The target is a heme-binding protein from Alphaproteobacteria, or possibly a single domain of it. The binder, a 70-residue miniprotein, is modelled against a site made of helices and loops.

Target sequence: MNDPTKLPSTMPSVIVISSLGSQTALTLVRRALDEAAYHQWRIAVAVADANGAILASARMDGVAPPILEFAFDKAFTAATMRRTTAAFAERMDSSPGLRLGLATRERLLTWAGGLPIIHDGQVIGAIGISGARDHEDVACAEATLAAEGLAWEA

Starting binder: SLTMKSVFKLILEALQKLPDYKSFKTTDLDAQDDNLEVDVDVIGYKDPKNPKSYAVRISYDGKTVTVEQL

Modelled complex:
């Protein structure tokens, strides 16, 4: 006779998430500024935790203030949408319904230069870089994460 | 100050004045000393498979917008 009381375990009421630490975020900001300076790129950088909340940021001298706000939104988008802002742009452009939905979101941004930070298959934070050309912003973010042994691909 | 929404609005307003405008896609972004350059491909009705490329340059106060075909 089967025992119908043997059901699968339910989902827990409390979960634990991994999120990027603030000291690593400060290190990433400094590395991004150094990388950009080496290439003579003028950028702003933002580093966010797993919830897309900013842990650290900087704007290079002479970079216009709105560029830092773009970096904030790139980091927020990459953390919360769990993909690069370039990949998010491709998804949003895949249908009119998704493009219209994007227009209703205040913080989501589809410009390249936002990378998620992935650890053990989970997004623990993100980096956003703005101010140089698209491929330069991405290259700067990739080099910065690579220097700290951090991954941006699942 | 500029936001993604205000940048999109300024680009749209400038590109809608083109003689054959249907839509646009951004292809690159570059912060220059005095302006934000947004490179776009414009899709028209006459030849939708052959977009035309433009640089849209927006002053950081949002008051000046120029369009240059690439």
């Amino acid at each position: 006779m089967n025992d119908p009381t043997k059901l699968p375990s339910t989902m827990p009421s409390v979960i634990v998430i991994s999120s990027l630490g603030s000291q690593t975020a400060l290190t990433l900001v400094r590395r991004a500024l150094d990388e950009a300076a080496y290439h003579q790129w003028r950028i702003a950088v933002a580093v966010a935790d797993a919830n897309g909340a900013i842990l650290a940021s900087a704007r290079m001298d002479g970079v216009a203030p709105p560029i830092l706000e773009f970096a904030f939104d790139k980091a927020f988008t990459a953390a919360t949408m769990r993909r690069t802002t370039a990949a998010f742009a491709e998804r949003m452009d895949s249908s009119p319904g998704l493009r219209l939905g994007l227009a209703t979101r205040e913080r989501l941004l589809t410009w390249a230069g936002g990378l998620p930070i992935i650890h053990d298959g989970q997004v623990i934070g993100a980096i956003g870089i703005s101010g140089a050309r698209d491929h330069e912003d991405v290259a700067c973010a990739e080099a910065t994460l690579a220097a700290e042994g951090l991954a941006w691909e699942a | 100050s500029l936001t993604m929404k205000s940048v999109f609005k300024l680009i749209l307003e400038a590109l809608q004045k083109l003689p054959d405008y249907k839509s646009f896609k951004t292809t690159d972004l570059d912060a220059q000393d005095d302006n934000l350059e947004v490179d776009v491909d414009v899709i028209g009705y006459k030849d939708p498979k052959n977009p035309k490329s433009y640089a849209v340059r927006i002053s950081y106060d949002g008051k000046t917008v120029t369009v240059e075909q690439l």

At this site the target offers nonpolar side chains, including Pro66, Ile67, Phe70, Leu109 and Trp111, and charged ones, including Arg42, Glu106, Arg133 and Asp134. All structures and binding changes described here are computed predictions, unconfirmed by experiment. Each round mutates the best binder so far, called the template.

Problem 1. Glu37, on the binder's second strand, forms a salt bridge with target Arg133. What does E37Y do?

Solution. Computed binding goes down sharply, and the template is unchanged. The variant cannot be placed reliably on the target. Tyrosine lacks glutamate's negative charge, so losing the pairing with Arg133 is a plausible cause.

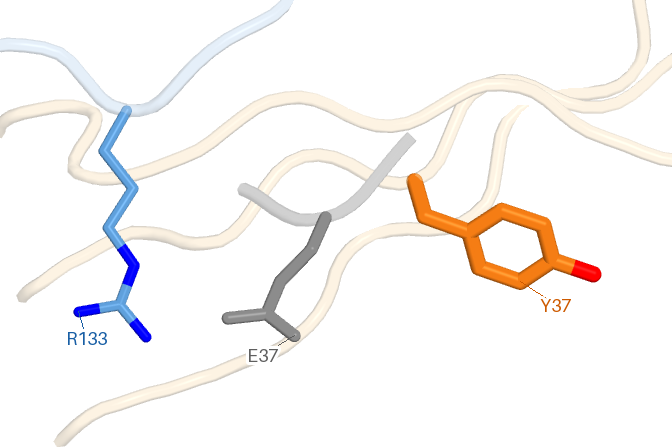
E37Y beside target Arg133, with the old side chain gray, the new one orange and target residues blue. In every panel, a dashed line is a polar contact in that particular model; the text counts only contacts that most of the models share.

Problem 2. Thr27, on the binder's first strand, only grazes target Asp134. How does T27R fare?

Solution. The mutation is predicted to be harmful and is dropped. Despite its opposite charge, the arginine also merely brushes Asp134, so the contacts do not explain the loss.

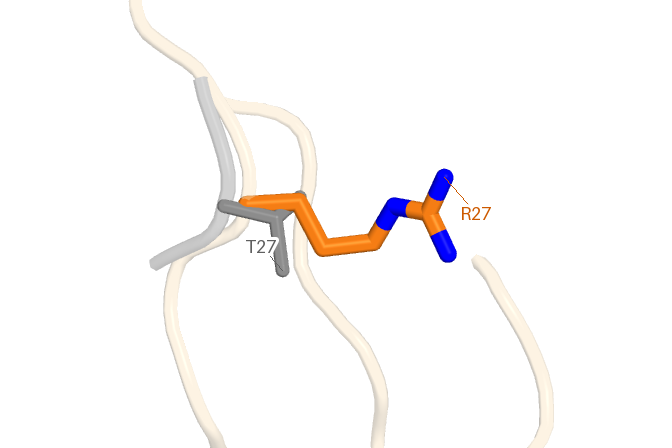
T27R, with no target residue near enough to draw.

Problem 3. Lys5, in the binder's first helix, rests against target Ala103 and hydrogen-bonds to its backbone. What follows from K5F?

Solution. The modelled interaction gets much weaker, so lysine stays. No dependable binding geometry emerges. Phenylalanine's side chain can neither carry a charge nor donate a hydrogen bond, which probably suits this spot poorly.

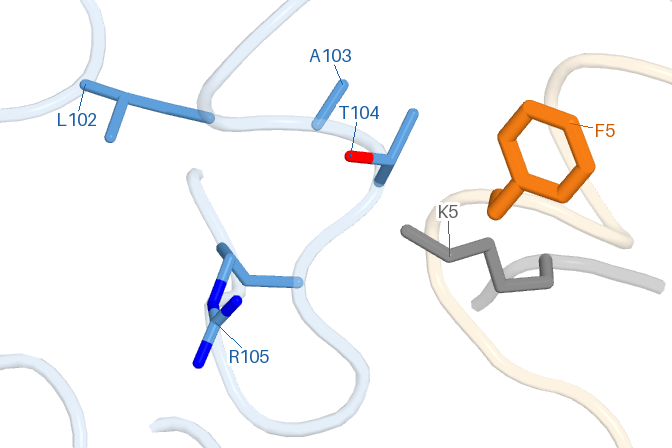
K5F with target Leu102, Ala103, Thr104 and Arg105.

Problem 4. This round combines K5Q with the first-strand mutations T26G, L29Y and D30E. Binder Lys5 meets target Ala103, while Thr26 has no lasting contact. Leu29 lies against target Trp111 and bonds through its backbone to target Asp134, and Asp30 forms a salt bridge with target Arg133. What is the net effect?

Solution. The modelled interface deteriorates, and the set is discarded. Gln5 bonds to the backbone of target Arg105, Tyr29 adds a hydrogen bond to Trp111, Glu30 keeps the salt bridge, and binder Tyr60 reaches target Ile67. Glycine may loosen the strand, but no single mutation can be blamed.

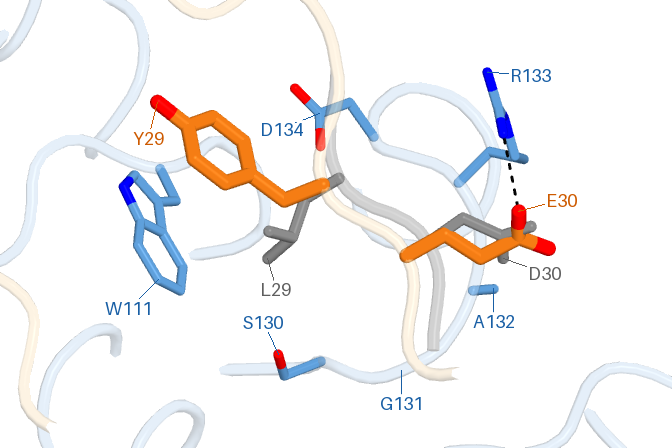
L29Y and D30E near target Trp111, Arg133 and Asp134.

Problem 5. Binder Leu29 touches target Trp111 with its side chain and Asp134 with its backbone. What happens with L29F alone?

Solution. It is predicted to be severely damaging and is not kept. The binder's placement becomes uncertain. A rigid ring with no polar group may fit badly so close to a charged aspartate.

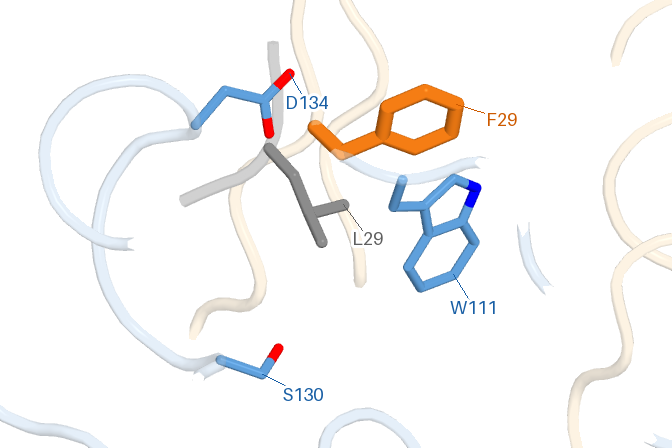
L29F with target Trp111, Ser130 and Asp134.

Problem 6. At the same position, between target Trp111 and Asp134, how does L29T compare with leucine?

Solution. Computed binding goes up, and L29T enters the template. Thr29 retains leucine's contacts and adds a side-chain hydrogen bond to Asp134, while binder Leu36 and Val38 now reach Trp111. Threonine's methyl and hydroxyl groups seem to match a spot that is partly nonpolar and partly polar.

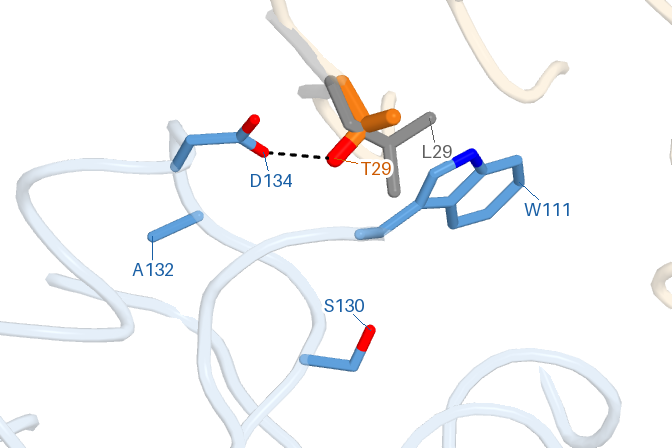
L29T with target Trp111, Ser130, Ala132 and Asp134.

Problem 7. Binder Asp30 lies along target Arg133 and pairs with its charge. What does D30L bring?

Solution. The modelled interface improves, so D30L is carried forward. Leu30 nestles against target Ala132 and Arg133. Its predecessor's salt bridge is gone, as is one between binder Lys25 and target Asp93. Covering alanine and the arginine's hydrocarbon stem may be worth more than another charge, since binder Asp28, Glu37 and Asp39 already pair with Arg133.

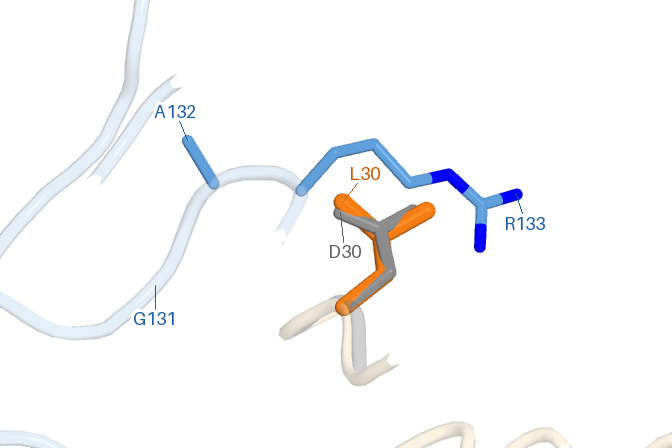
D30L with target Gly131, Ala132 and Arg133.

Problem 8. The binder's helical Met4 touches target Leu109 and Trp111, and Thr26 now also meets Trp111. Binder Gln32 and Thr64, on the first and fourth strands, have no regular partner. How do M4H, T26V, Q32E and T64N fare together?

Solution. Computed binding falls steeply, and none is retained. No trustworthy arrangement of the complex is found. Replacing flexible, nonpolar methionine at a hydrophobic patch could be costly, though this round does not isolate that change.

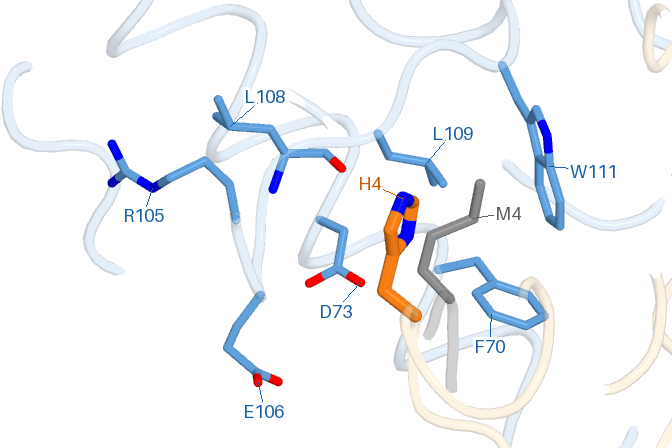
M4H, laid onto the earlier design's pose, near target Phe70, Leu109 and Trp111.

Problem 9. Ser23, on the binder's first strand, makes no consistent contact with the target. What is the effect of S23D?

Solution. It is predicted to be very harmful, and serine remains. Asp23 gains a salt bridge with target Arg99, and contacts shift around the binder's N-terminus. Binder Lys5 loses the salt bridge it makes with target Glu106 in this template, and binder Ala31 loses its packing and backbone hydrogen bond with target Gly131. The new attraction may pull the strand out of alignment.

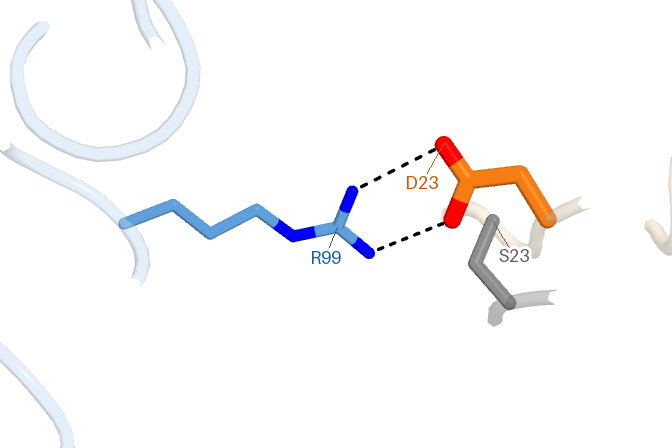
S23D with target Arg99.

Problem 10. Binder Met4 touches target Leu109 and Trp111, and its helical neighbour Val7 also touches Trp111. Glu37 pairs with target Arg133, and the binder's loop residue Tyr60 rests on target Ala64. What comes of M4V, V7I, E37S and Y60F?

Solution. The modelled interface deteriorates greatly, leaving the template as it was. Val4 contacts target Asp73, Leu108 and Leu109 but leaves Trp111. Ile7 adds target Phe70, and Phe60 spreads onto target Pro66, Ile67 and Phe70. Ser37 lets go of Arg133, and binder Ala31 trades target Gly131 for Phe70. The added packing apparently cannot offset the combined losses.

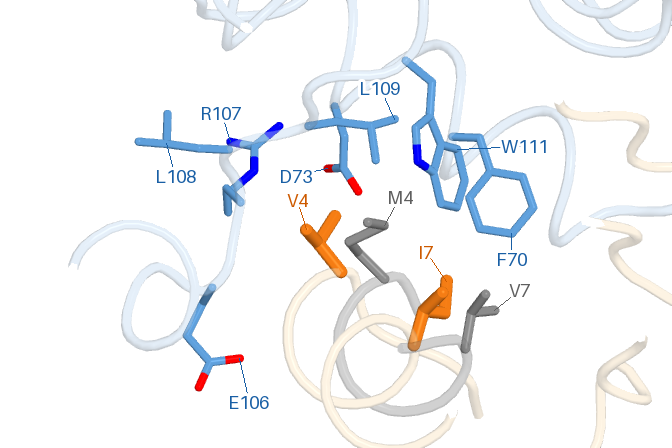
M4V and V7I near target Phe70, Asp73, Leu108, Leu109 and Trp111.

Problem 11. Binder Thr3, in a loop, skims target Phe70. Asp28 pairs with target Arg133 and bonds to the backbone of target Asp134, close to that residue's like charge. Thr29 engages target Trp111 and Asp134, and Tyr60 touches target Ala64. What do T3Y, D28W, T29V and Y60V do?

Solution. The modelled interaction becomes far weaker, and the set is rejected. There is no reliable structure to inspect. Removing the polar side chains at positions 28 and 29 is a reasonable suspect, but the individual effects are unknown.

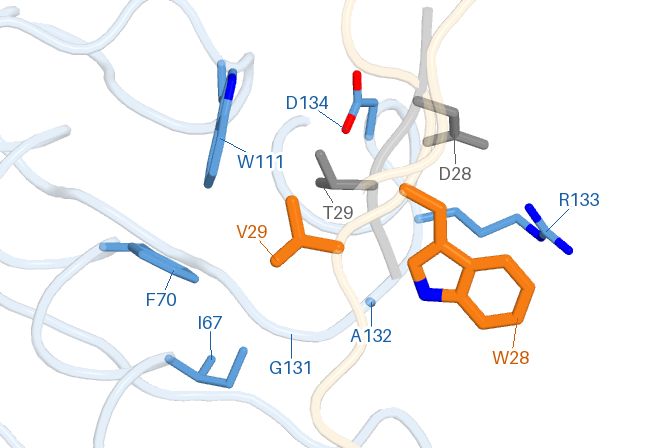
T29V and D28W near target Trp111, Arg133 and Asp134.

Problem 12. Ala31, on the binder's first strand, sits against target Ile67 and Gly131 and shares a backbone hydrogen bond with the latter. What does A31G change?

Solution. The mutation is predicted to be tolerated, without a gain, so alanine stays. Gly31 gives up the packing but keeps the backbone bond, and binder Tyr60 picks up target Pro66. The backbone probably matters more here than the methyl group.

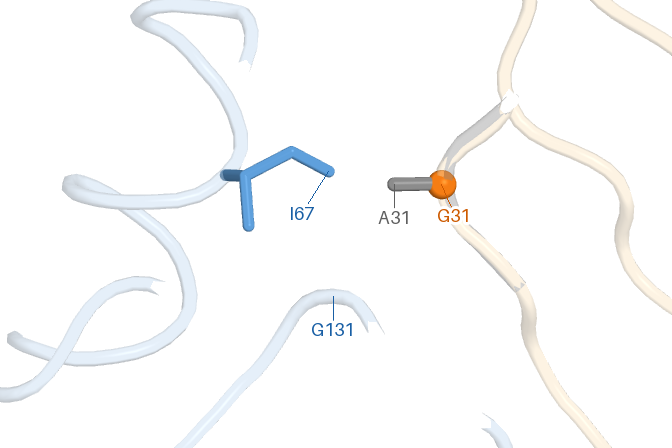
A31G with target Ile67 and Gly131.

Problem 13. Phe24, also on the binder's first strand, hydrogen-bonds through its backbone to target Arg99. How does F24H fare?

Solution. Computed binding drops a long way, and the mutation is set aside. His24 has no stable target contact. Binder Ala31 and Tyr60 gain contact with target Phe70, but Ala31 loses its bond to target Gly131, Lys5 its salt bridge with target Glu106, and Asp28 its packing against target Arg133. Such scattered changes suggest that phenylalanine helps maintain the binder's shape.

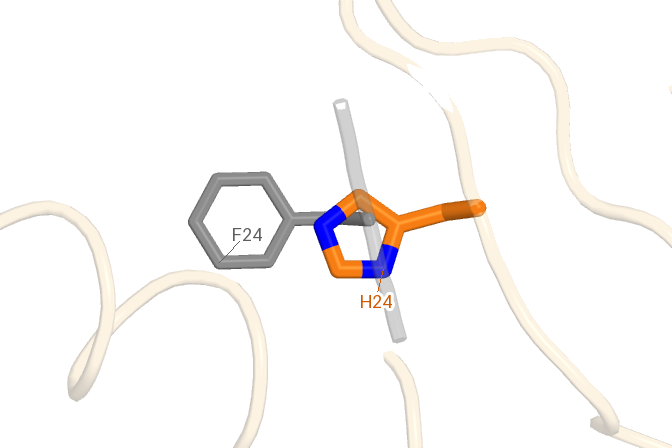
F24H, with no target residue within drawing distance.

Problem 14. Binder Leu2, in a loop, touches target Pro66. In the binder's helix, Met4 meets target Leu109 and Trp111, Lys5 pairs with target Glu106, and Phe8 has no persistent contact. What results from L2I, M4Y, K5H and F8Q?

Solution. The combination is predicted to be advantageous and becomes the template. Ile2 adds target Phe70, and Tyr4 keeps methionine's partners while hydrogen-bonding to target Thr110. His5 lies against target Leu102, Ala103, Arg105 and Glu106, and bonds to the target backbone at Arg105 and Leu108. Gln8 only brushes Trp111, and binder Tyr60 gains Pro66. A closer fit of the helix may explain the gain, which belongs to the set as a whole.

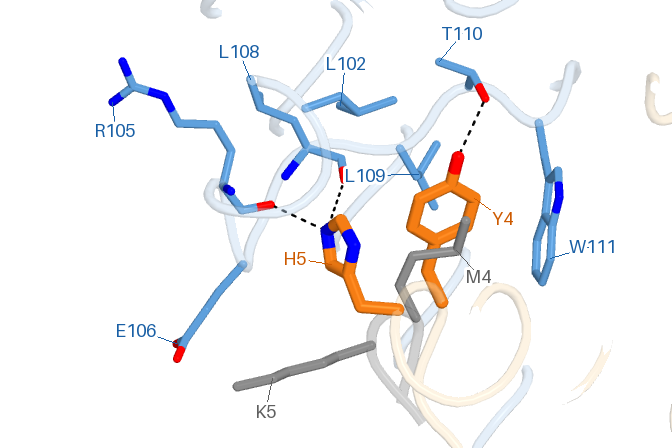
M4Y and K5H near target Arg105, Glu106, Leu109, Thr110 and Trp111.

Problem 15. Binder His5 now packs and hydrogen-bonds along the target's Leu102 to Leu108 stretch. What happens when H5K restores lysine?

Solution. Computed binding hardly moves, and the template keeps histidine. Lys5 replaces those contacts with a salt bridge to target Glu106. The two arrangements appear comparable, which suggests that K5H was not the main source of the previous gain.

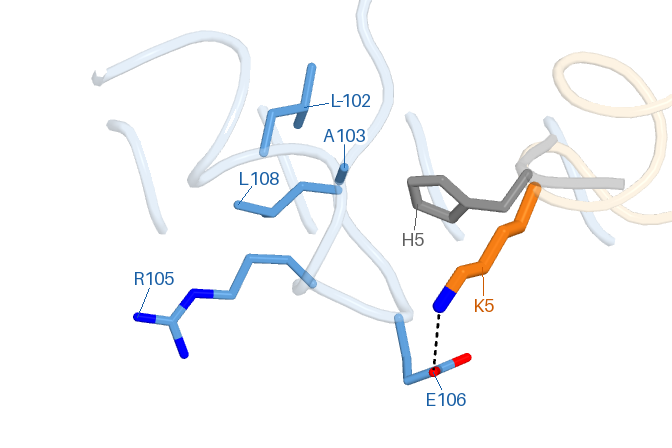
H5K with target Leu102, Ala103, Arg105, Glu106 and Leu108.

Problem 16. Binder Thr29 touches target Trp111 and bonds to target Asp134 through both backbone and side chain. What does T29H do?

Solution. It is predicted to be harmless but no better, so threonine stays. His29 preserves those interactions and adds a hydrogen bond to Trp111, while binder His5 loses its packing on target Arg105 and its bond to target Leu108. Set beside phenylalanine's result, this suggests that hydrogen-bonding ability matters more here than small size.

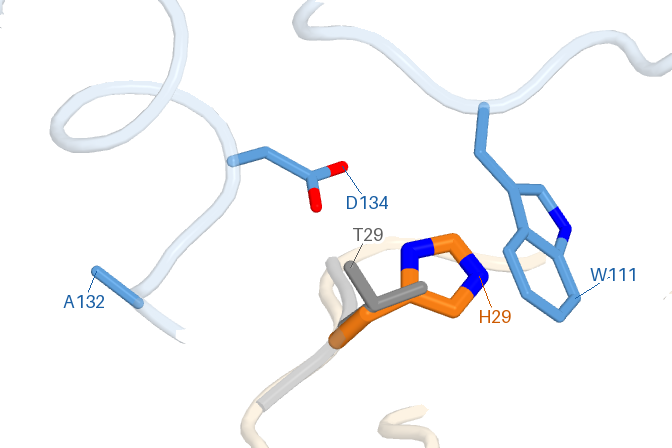
T29H with target Trp111, Ala132 and Asp134.

Problem 17. Binder Tyr4 engages target Leu109, Thr110 and Trp111, and His5 lies along the target segment around Arg105. Gln8 grazes Trp111, and Ala31 meets target Ile67 and Gly131. How do Y4W, H5Y, Q8F and A31H fare?

Solution. The modelled interaction weakens greatly, and the template stands. Trp4 packs more widely and bonds to the backbone of target Leu108 instead of to Thr110. Tyr5 touches only target Glu106, and Phe8 reaches target Ala103. His31 keeps the Gly131 bond and adds one to target Arg42, while binder Tyr60 leaves target Pro66 and Ile67. Together, the larger side chains may crowd the interface.

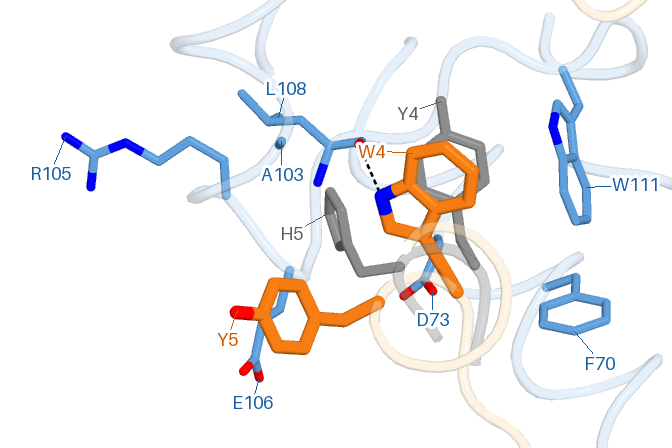
Y4W and H5Y near target Phe70, Glu106, Leu108 and Trp111.

The best design overall comes from round 14 and carries L2I, M4Y, K5H, F8Q, L29T and D30L. Its predicted binding is far better than that of the starting binder, and its interface is modelled with confidence.

Final binder: SITYHSVQKLILEALQKLPDYKSFKTTDTLAQDDNLEVDVDVIGYKDPKNPKSYAVRISYDGKTVTVEQL

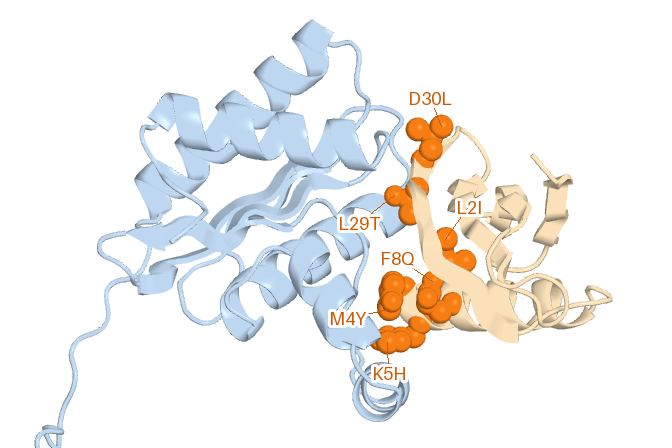
The whole final complex, with the target pale blue, the binder pale orange and side chains that differ from the start as orange spheres.

The predictions favor a binder whose first strand lies along the target from Gly131 to Asp134, held by backbone hydrogen bonds from binder positions 29 and 31. Position 29 does best with a side chain that can both touch target Trp111 and bond to Asp134, such as threonine or histidine. Position 30 prefers leucine to aspartate, and alanine or glycine serves at 31. Acidic side chains at binder positions 28, 37 and 39 surround target Arg133, while binder Asp33 pairs with target Arg42.

On the binder's helix, the favored design covers target Trp111 with Tyr4 and Val7, and position 5 suits histidine or lysine, both hydrogen-bond donors. Binder Ile2, Leu36 and Tyr60 supply nonpolar contact across target Pro66, Ile67 and Phe70.

The predictions argue against phenylalanine at binder positions 5 or 29, tyrosine at 37, arginine at 27, and several bulky substitutions at once. They also disfavor peripheral changes such as S23D and F24H, which coincide with loss of the backbone bond to target Gly131.